Mutating a nanobody against a DNA ligase BRCT domain

The target is the BRCT domain of DNA ligase from Corynebacterium urealyticum. The site spans helices, a strand and neighboring loops, and mixes hydrophobic side chains with charged ones. Everything said here about contacts and outcomes rests on predicted structures, with nothing measured.

Target sequence: IQADLLAGLSIVVTGTLEDFDRSSAKEAIESRGGKATGSVSKKTDYLVAGAKAGSKLTKAEELGIPVLDEAGFHKLLSEGPGKGDAEED

Starting nanobody sequence: QWQLVESGGGLVQAGGSLRLSCTASGFSSDNYEEGWYRQTAGNEREWVAFILGGGDPFYADSVKGRFTISRDNAKNTVYLQMNSLKPEDTAVYYCATRDLYSRSRRRYWGQGTPVTVSS

In silico complex, binder last:
């Protein structure tokens, strides 16, 4: 596990994931240097939305926070955030 | 260059249906959120539905059970099927997209397609 892969990132997880429960999602984020938080704010970098995601999803869309599904969460955990703009192929 | 082209808006009686289409060019759908927002006069845009790169759809509570979002990746087109329309669904509907892995929060917007639901 790369301990600084998610350094500086604030991530909220909401709803039900298939491969994670609340504890294991939090541990996955924190072991990579990220911050797992319970509330969506302007400082939130990603919302991870599982099944039955509720009002946090609405707030994320209102604030313009990128939303990932579980496949996107796995990609984030393995590769980290992308660059701010397009990569060449 | 990125372009979003909406179509399918119009006038419909309450209880009726419309299907909105949004065709995008200039990006791959695998890494993008695509969705629909709507705006009434004097109010801020509100999200309606979106579909993530993995195909998972999400809906605002006000439209659950009535609206369905879907994507045709071969055509780079997102559809919003709107059934059981109510006068309160009257709004300008905007297609929007955003890169899911960019740290930028920039959305790309279409021009909007008006929908009027008469009683």
């Amino acid at each position: 596990i790369q301990a600084d892969l998610l350094a500086g990132l604030s991530i909220v997880v909401t709803g039900t994931l298939e491969d994670f429960d609340r504890s294991s999602a939090k541990e996955a984020i924190e072991s990579r240097g990220g911050k797992a938080t319970g509330s969506v704010s302007k400082k939130t970098d990603y919302l991870v939305a599982g099944a039955k995601a509720g009002s946090k999803l609405t707030k994320a869309e209102e604030l313009g926070i990128p939303v990932l599904d579980e496949a996107g969460f796995h990609k984030l955990l393995s590769e980290g955030p992308g660059k701010g703009d397009a990569e060449e192929d | 260059q990125w372009q979003l082209v909406e179509s399918g808006g119009g006038l419909v009686q309450a209880g009726g249906s419309l299907r909105l289409s949004c065709t995008a060019s200039g990006f791959s759908s695998d890494n993008y959120e695509e969705g629909w927002y709507r705006q009434t006069a004097g109010n801020e845009r509100e999200w309606v539905a979106f579909i993530l790169g993995g195909g998972d759809p999400f809906y605002a509570d006000s439209v659950k059970g009535r609206f369905t979002i879907s994507r045709d990746n071969a055509k780079n087109t997102v559809y919003l099927q709107m059934n059981s329309l109510k006068p309160e669904d009257t709004a300008v509907y905007y297609c929007a997209t955003r890169d899911l892995y960019s740290r930028s929060r920039r959305r790309y917007w279409g021009q909007g397609t008006p929908v009027t639901v008469s009683s």

Residues are numbered sequentially along each chain, without an antibody numbering scheme. In the starting model, binder Trp47, Phe50 and Phe58 gather around target Leu57, while binder Tyr37, Arg98 and Arg107 make polar contacts with target Glu61. Of the nanobody's three binding loops, CDR1 reaches target Lys75, CDR2 lies beside target Asp69, and CDR3 extends across target Tyr46 and Leu68. Each trial mutates the working design, the best so far, and is compared with it. Mutations carry forward only when the variant ranks better.

Trial 1 changes Arg107 to His in CDR3, and the variant ranks worse. The arginine forms a salt bridge with target Glu61 and a hydrogen bond to its backbone. Histidine, shorter and mostly uncharged, probably cannot reach as well, though the variant's placement is too uncertain to show this.

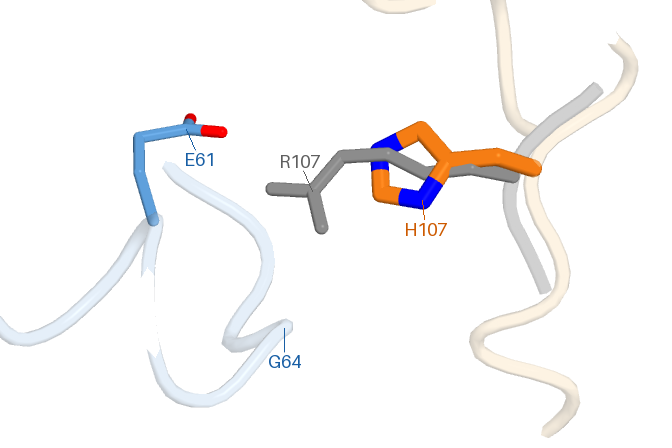
Arg107 to His beside target Glu61 and Gly64, with the old side chain gray, the new one orange and target residues blue. These views use one predicted model apiece and draw its polar contacts as dashes; some don't hold up in repeat predictions, and the text doesn't count them.

Trial 2, Leu52 to Gly in CDR2, ranks better and gives a new working design. Leucine rests against target Val67, Leu68 and Asp69, whereas glycine only grazes Asp69. Elsewhere, however, the backbones of binder Gly55 and Leu100 gain hydrogen bonds to target Asp69 and Tyr46 respectively, and Leu100 meets target Leu68. Removing the side chain may let both loops settle closer.

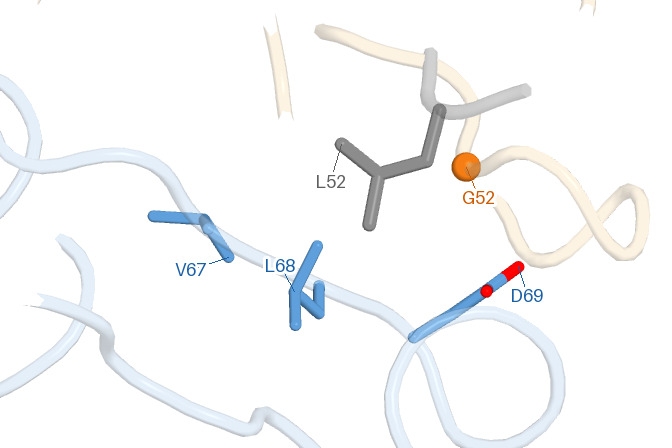
Leu52 to Gly beside target Val67, Leu68 and Asp69.

In trial 3, Arg103 to Asp in CDR3 ranks far worse. This arginine, salt-bridged to target Asp45 at the start, now only brushes target Ala7, Leu9 and Pro81. The variant cannot be placed reliably, and losing such light contacts hardly explains that. Repulsion from target Asp45 or Asp85 is a possible cause.

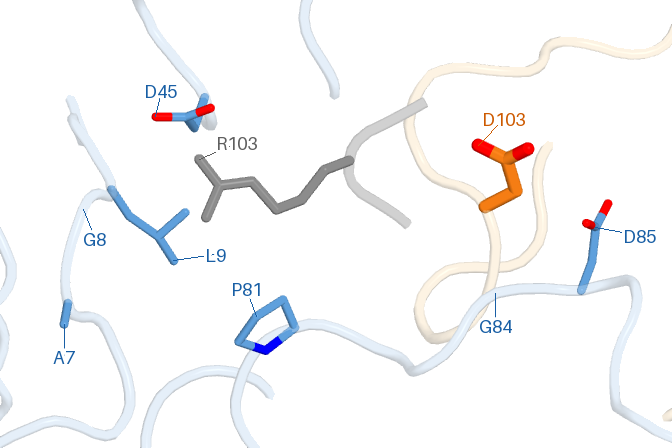
Arg103 to Asp with target Ala7, Leu9, Asp45, Pro81 and Asp85.

Trial 4 pairs Glu33 to Asn in CDR1 with Tyr101 to Phe in CDR3; it ranks better, and both are kept. Glutamate holds a negative charge near target Asp69, whereas neutral asparagine hydrogen-bonds to the backbone of target Val67. Phenylalanine stays against target Lys75 and Leu76 and contacts Gly72, but lacks tyrosine's Leu68 contact and its hydrogen bonds to target Gly72 and Gly82. Binder Arg98 also gains contact with target Gly64. Relief of repulsion is plausible, but this trial cannot separate the mutations.

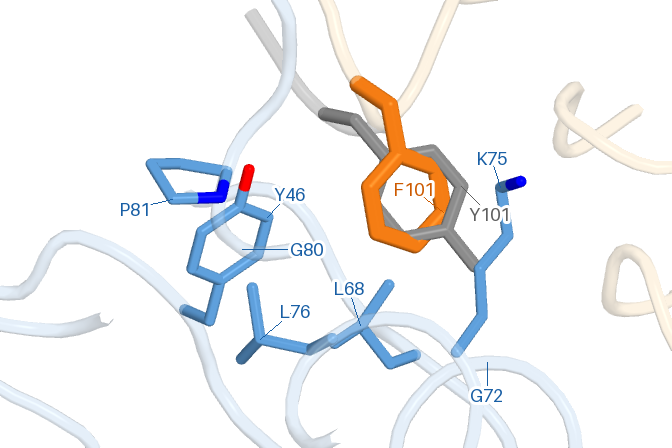
Tyr101 to Phe among target Tyr46, Leu68, Gly72, Lys75 and Leu76.

Changing Asn33 to Arg in trial 5 makes the design rank far worse. A positive charge might seem suited to nearby target Asp69, yet no dependable complex emerges. Arginine may be too long for the space where asparagine meets the backbone of target Val67.

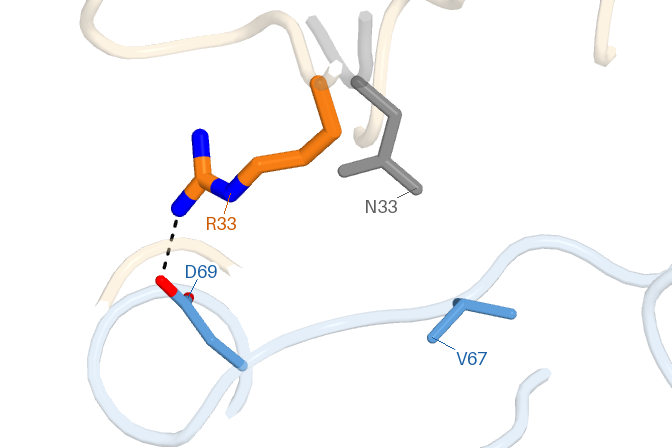
Asn33 to Arg beside target Val67 and Asp69.

Trial 6 returns Gly52 to Leu and ranks far worse. Glycine's light touch on target Asp69 gives way to an uncertain placement of the whole binder. This agrees with trial 2 and suggests that, although leucine can make hydrophobic contacts here, its bulk obstructs a more favorable arrangement.

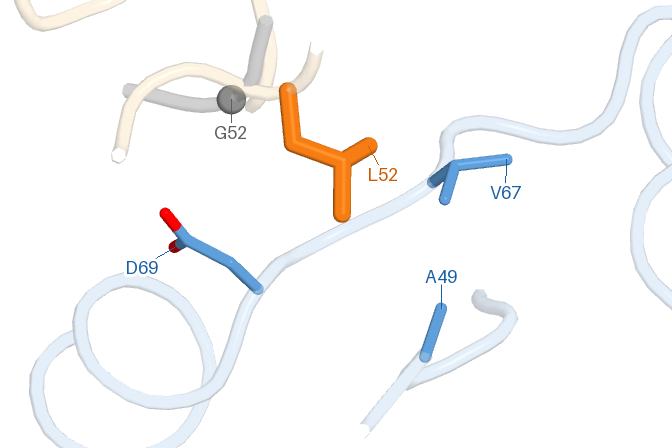
Gly52 to Leu beside target Ala49, Val67 and Asp69.

Trial 7 combines Gly52 to Asp with Tyr108 to His in CDR3, and ranks far worse. The model yields no trustworthy new contacts. Aspartate would add bulk and like charge beside target Asp69, while binder Tyr108 has no consistent contact to lose. Position 52 is thus the likelier cause, though it is not isolated.

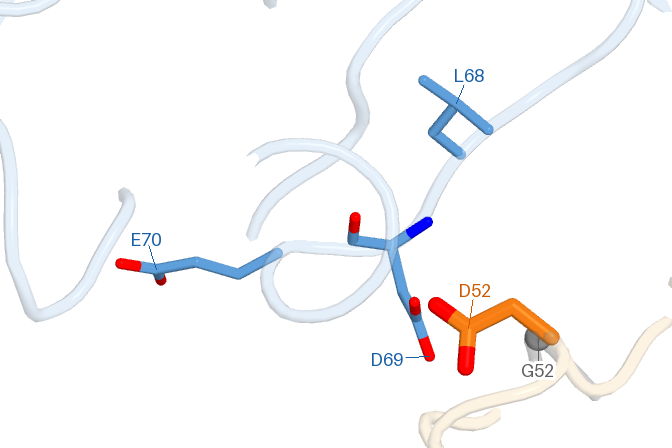
Gly52 to Asp beside target Leu68, Asp69 and Glu70.

With Asp56 to Asn in CDR2, trial 8 ranks about the same, so aspartate stays. The amide replaces a like-charge pairing with a hydrogen bond to target Asp69, preserving the residue's packing and backbone bond there. Binder Phe101 gains contact with target Pro81, but binder Gly55 loses its bond to Asp69. These changes may offset each other.

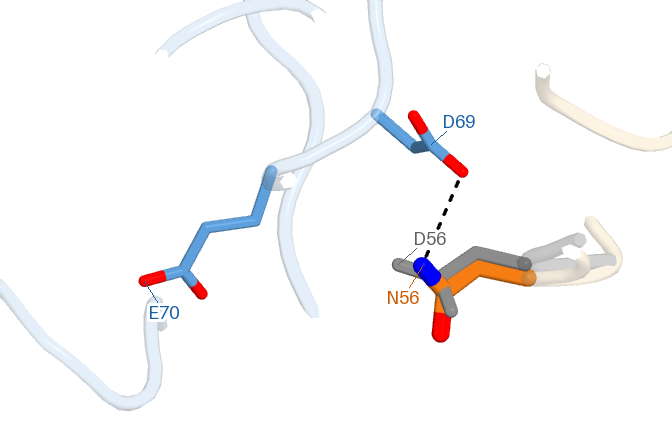
Asp56 to Asn beside target Asp69 and Glu70.

Trial 9, Arg103 to Tyr, leaves the ranking essentially unchanged. The ring lies against target Gly84, which arginine only skims. Binder Phe101 and Arg105 gain contacts with target Pro81 and Tyr46 respectively, while binder Arg98 loses its packing against target Gly64 and binder Arg107 its salt bridge to target Glu61. Position 103 apparently needs no positive charge, and that salt bridge alone may not explain trial 1.

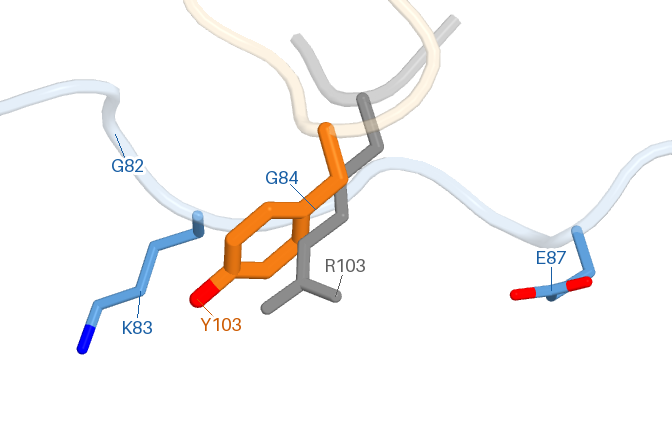
Arg103 to Tyr near target Gly82, Lys83, Gly84 and Glu87.

In trial 10, Asn33 to Lys ranks far worse. Asparagine's hydrogen bond to the backbone of target Val67 has no identifiable replacement, because the complex is poorly defined. Lysine and arginine fare alike, suggesting that a compact polar group matters more here than a charge opposite to that of target Asp69.

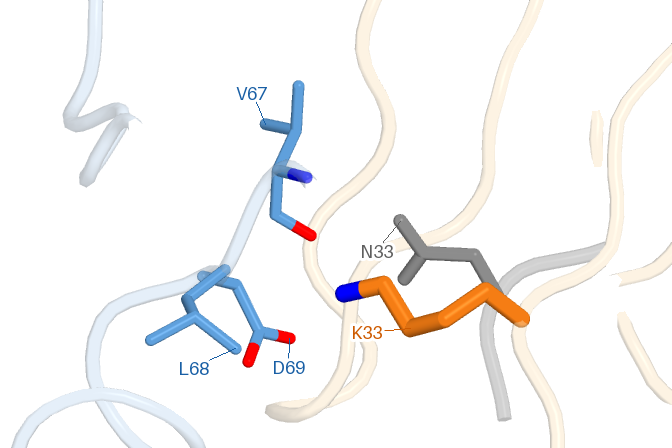
Asn33 to Lys beside target Val67, Leu68 and Asp69.

Trial 11 changes Phe58 to Gln in CDR2, and the result ranks far worse. The ring covers target Ala49, Leu57 and Asp69; with glutamine, the binder finds no convincing position. A flexible, polar side chain is probably a poor substitute over the nonpolar alanine and leucine.

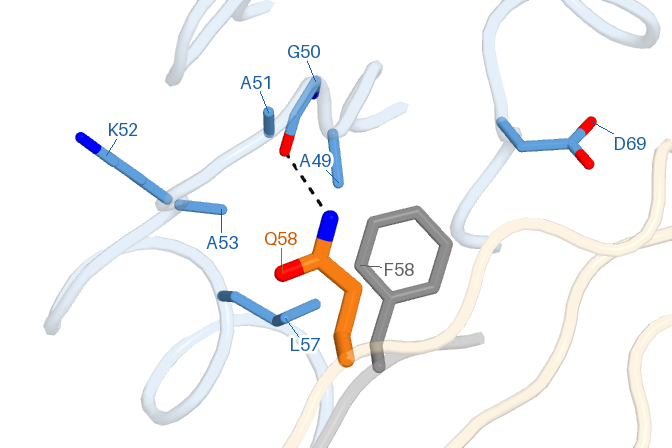
Phe58 to Gln with target Ala49, Leu57 and Asp69.

Gly52 to Lys and Gly53 to Tyr, made together in trial 12, rank far worse. Both CDR2 glycines sit just within reach of target Asp69, and the variant has no reliable docking arrangement. Large side chains could crowd the loop or restrict its backbone, and either mutation might be responsible.

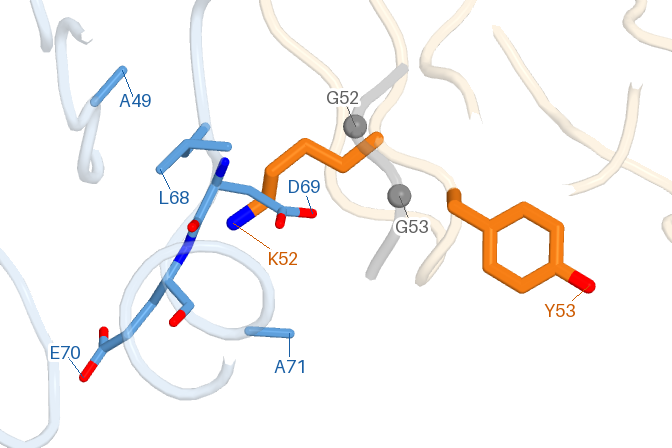
Gly52 to Lys and Gly53 to Tyr near target Leu68, Asp69 and Glu70.

Trial 13 makes Arg103 to Ser and Arg106 to Asp in CDR3, and ranks about level with the working design. Serine gives up a faint contact with target Gly84, and neither residue at 106 engages the target consistently. Tolerance of serine and tyrosine at 103 points to aspartate's charge as the likely difficulty in trial 3.

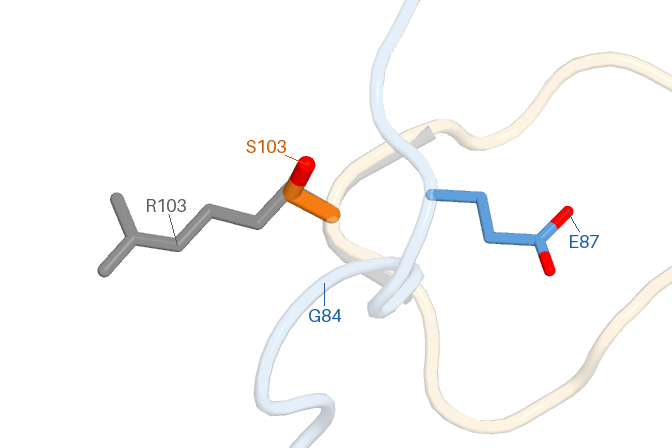
Arg103 to Ser near target Gly84 and Glu87.

Ser102 to Lys, the CDR3 mutation of trial 14, ranks about the same. Serine brushes target Pro81, whereas lysine lies along target Gly84. As in trial 9, added contact with this loop near the end of the target chain seems to bring little.

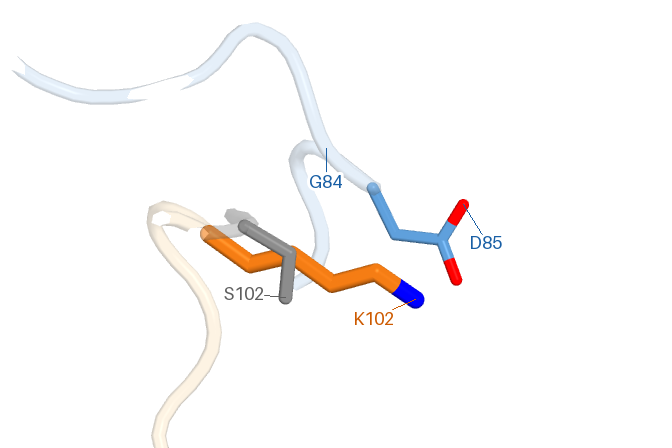
Ser102 to Lys near target Gly84 and Asp85.

Trial 15 joins Phe50 to Trp in CDR2 with Arg105 to Leu in CDR3, and ranks far worse. Phe50 fits against target Leu57, Glu61 and Val67, while Arg105 only grazes target Asp45 and Pro66. The variant's placement is unresolved. The larger ring may overfill a central position, but an effect of the leucine cannot be excluded.

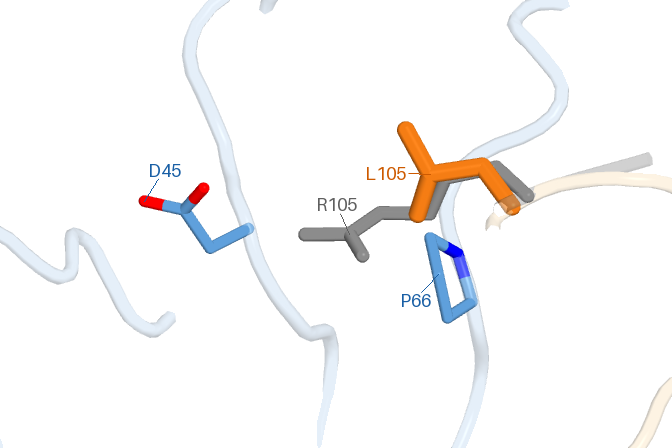
Arg105 to Leu beside target Asp45 and Pro66.

In trial 16, Phe101 to Tyr with Arg106 to Asp makes little difference to the ranking. Tyrosine keeps the contacts with target Lys75 and Leu76, and exchanges packing at target Gly72 for a backbone hydrogen bond with target Gly82. Binder Arg98 loses its packing against target Gly64, and position 106 remains unengaged. Either ring seems acceptable at 101, which suggests, without proving, that Asn33 supplies the gain in trial 4.

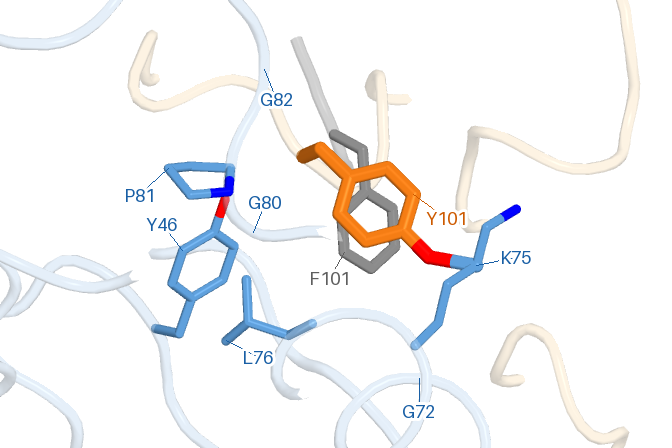
Phe101 to Tyr among target Gly72, Lys75, Leu76 and Gly82.

Trial 17 changes Asn31 to Trp in CDR1; the variant ranks better and becomes the working design. Asparagine scarcely reaches target Lys75, but tryptophan spreads over target Ala71, Gly72 and Lys75, although binder Arg98 loses its packing against target Gly64. The small alanine and glycine probably leave a flat stretch of helix for the broad ring, with lysine's hydrocarbon stem alongside.

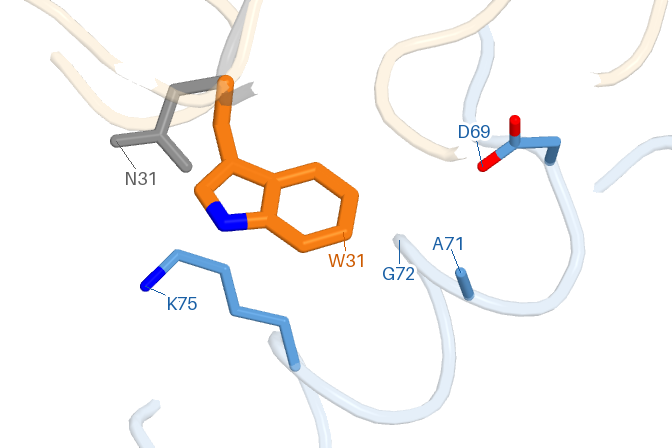
Asn31 to Trp beside target Ala71, Gly72 and Lys75.

Trial 18 couples Tyr32 to Arg in CDR1 with Asp99 to Leu in CDR3, and ranks better, so both carry forward. Position 32 has no persistent target contact before or after, and position 99 gains only a glancing one with target Asp85. Elsewhere, binder Arg98 regains its packing against target Gly64, binder Phe101 meets target Tyr46, and binder Arg105 hydrogen-bonds to the backbone of target Thr44. The direct contacts explain little. Loop adjustment or a more positive charge near an acidic surface may help, and neither mutation can be credited alone.

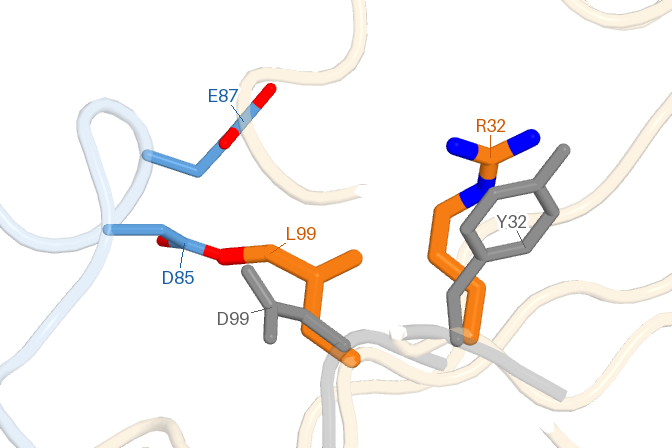
Asp99 to Leu and Tyr32 to Arg, with target Asp85 and Glu87.

The best design overall carries Asn31 to Trp, Tyr32 to Arg, Glu33 to Asn, Leu52 to Gly, Asp99 to Leu and Tyr101 to Phe. It ranks far better than the starting nanobody, and its interface is predicted with confidence.

Final nanobody sequence: QWQLVESGGGLVQAGGSLRLSCTASGFSSDWRNEGWYRQTAGNEREWVAFIGGGGDPFYADSVKGRFTISRDNAKNTVYLQMNSLKPEDTAVYYCATRLLFSRSRRRYWGQGTPVTVSS

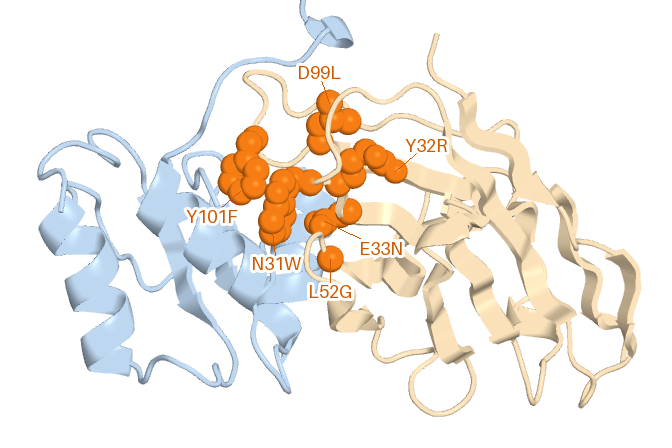
The final complex, with the target pale blue, the binder pale orange and side chains that differ from the start as orange spheres.

The predictions favor aromatic side chains over the target's helices. Binder Trp47, Phe50 and Phe58 surround target Leu57, tryptophan at 31 covers target Ala71 and Gly72, and phenylalanine or tyrosine at 101 lies against target Lys75 and Leu76. Near target Val67 and Asp69 the preference is for small residues: asparagine at 33, and glycine at 52, which appears to let the backbone of binder residues 54 to 56 hydrogen-bond to Asp69. Arginine is preferred to histidine at 107, where it joins binder Tyr37 at target Glu61, while binder Arg98, Leu100 and Arg105 complete the modelled hold of CDR3.

The changes to avoid are long positive side chains at 33, added bulk at 52, a polar replacement for Phe58 and a negative charge at 103. Larger residues at 50 and 53 are also suspect, though tried only in pairs. Binder positions 102 and 106, and 103 apart from aspartate, tolerate the substitutions tried but offer no clear predicted gain.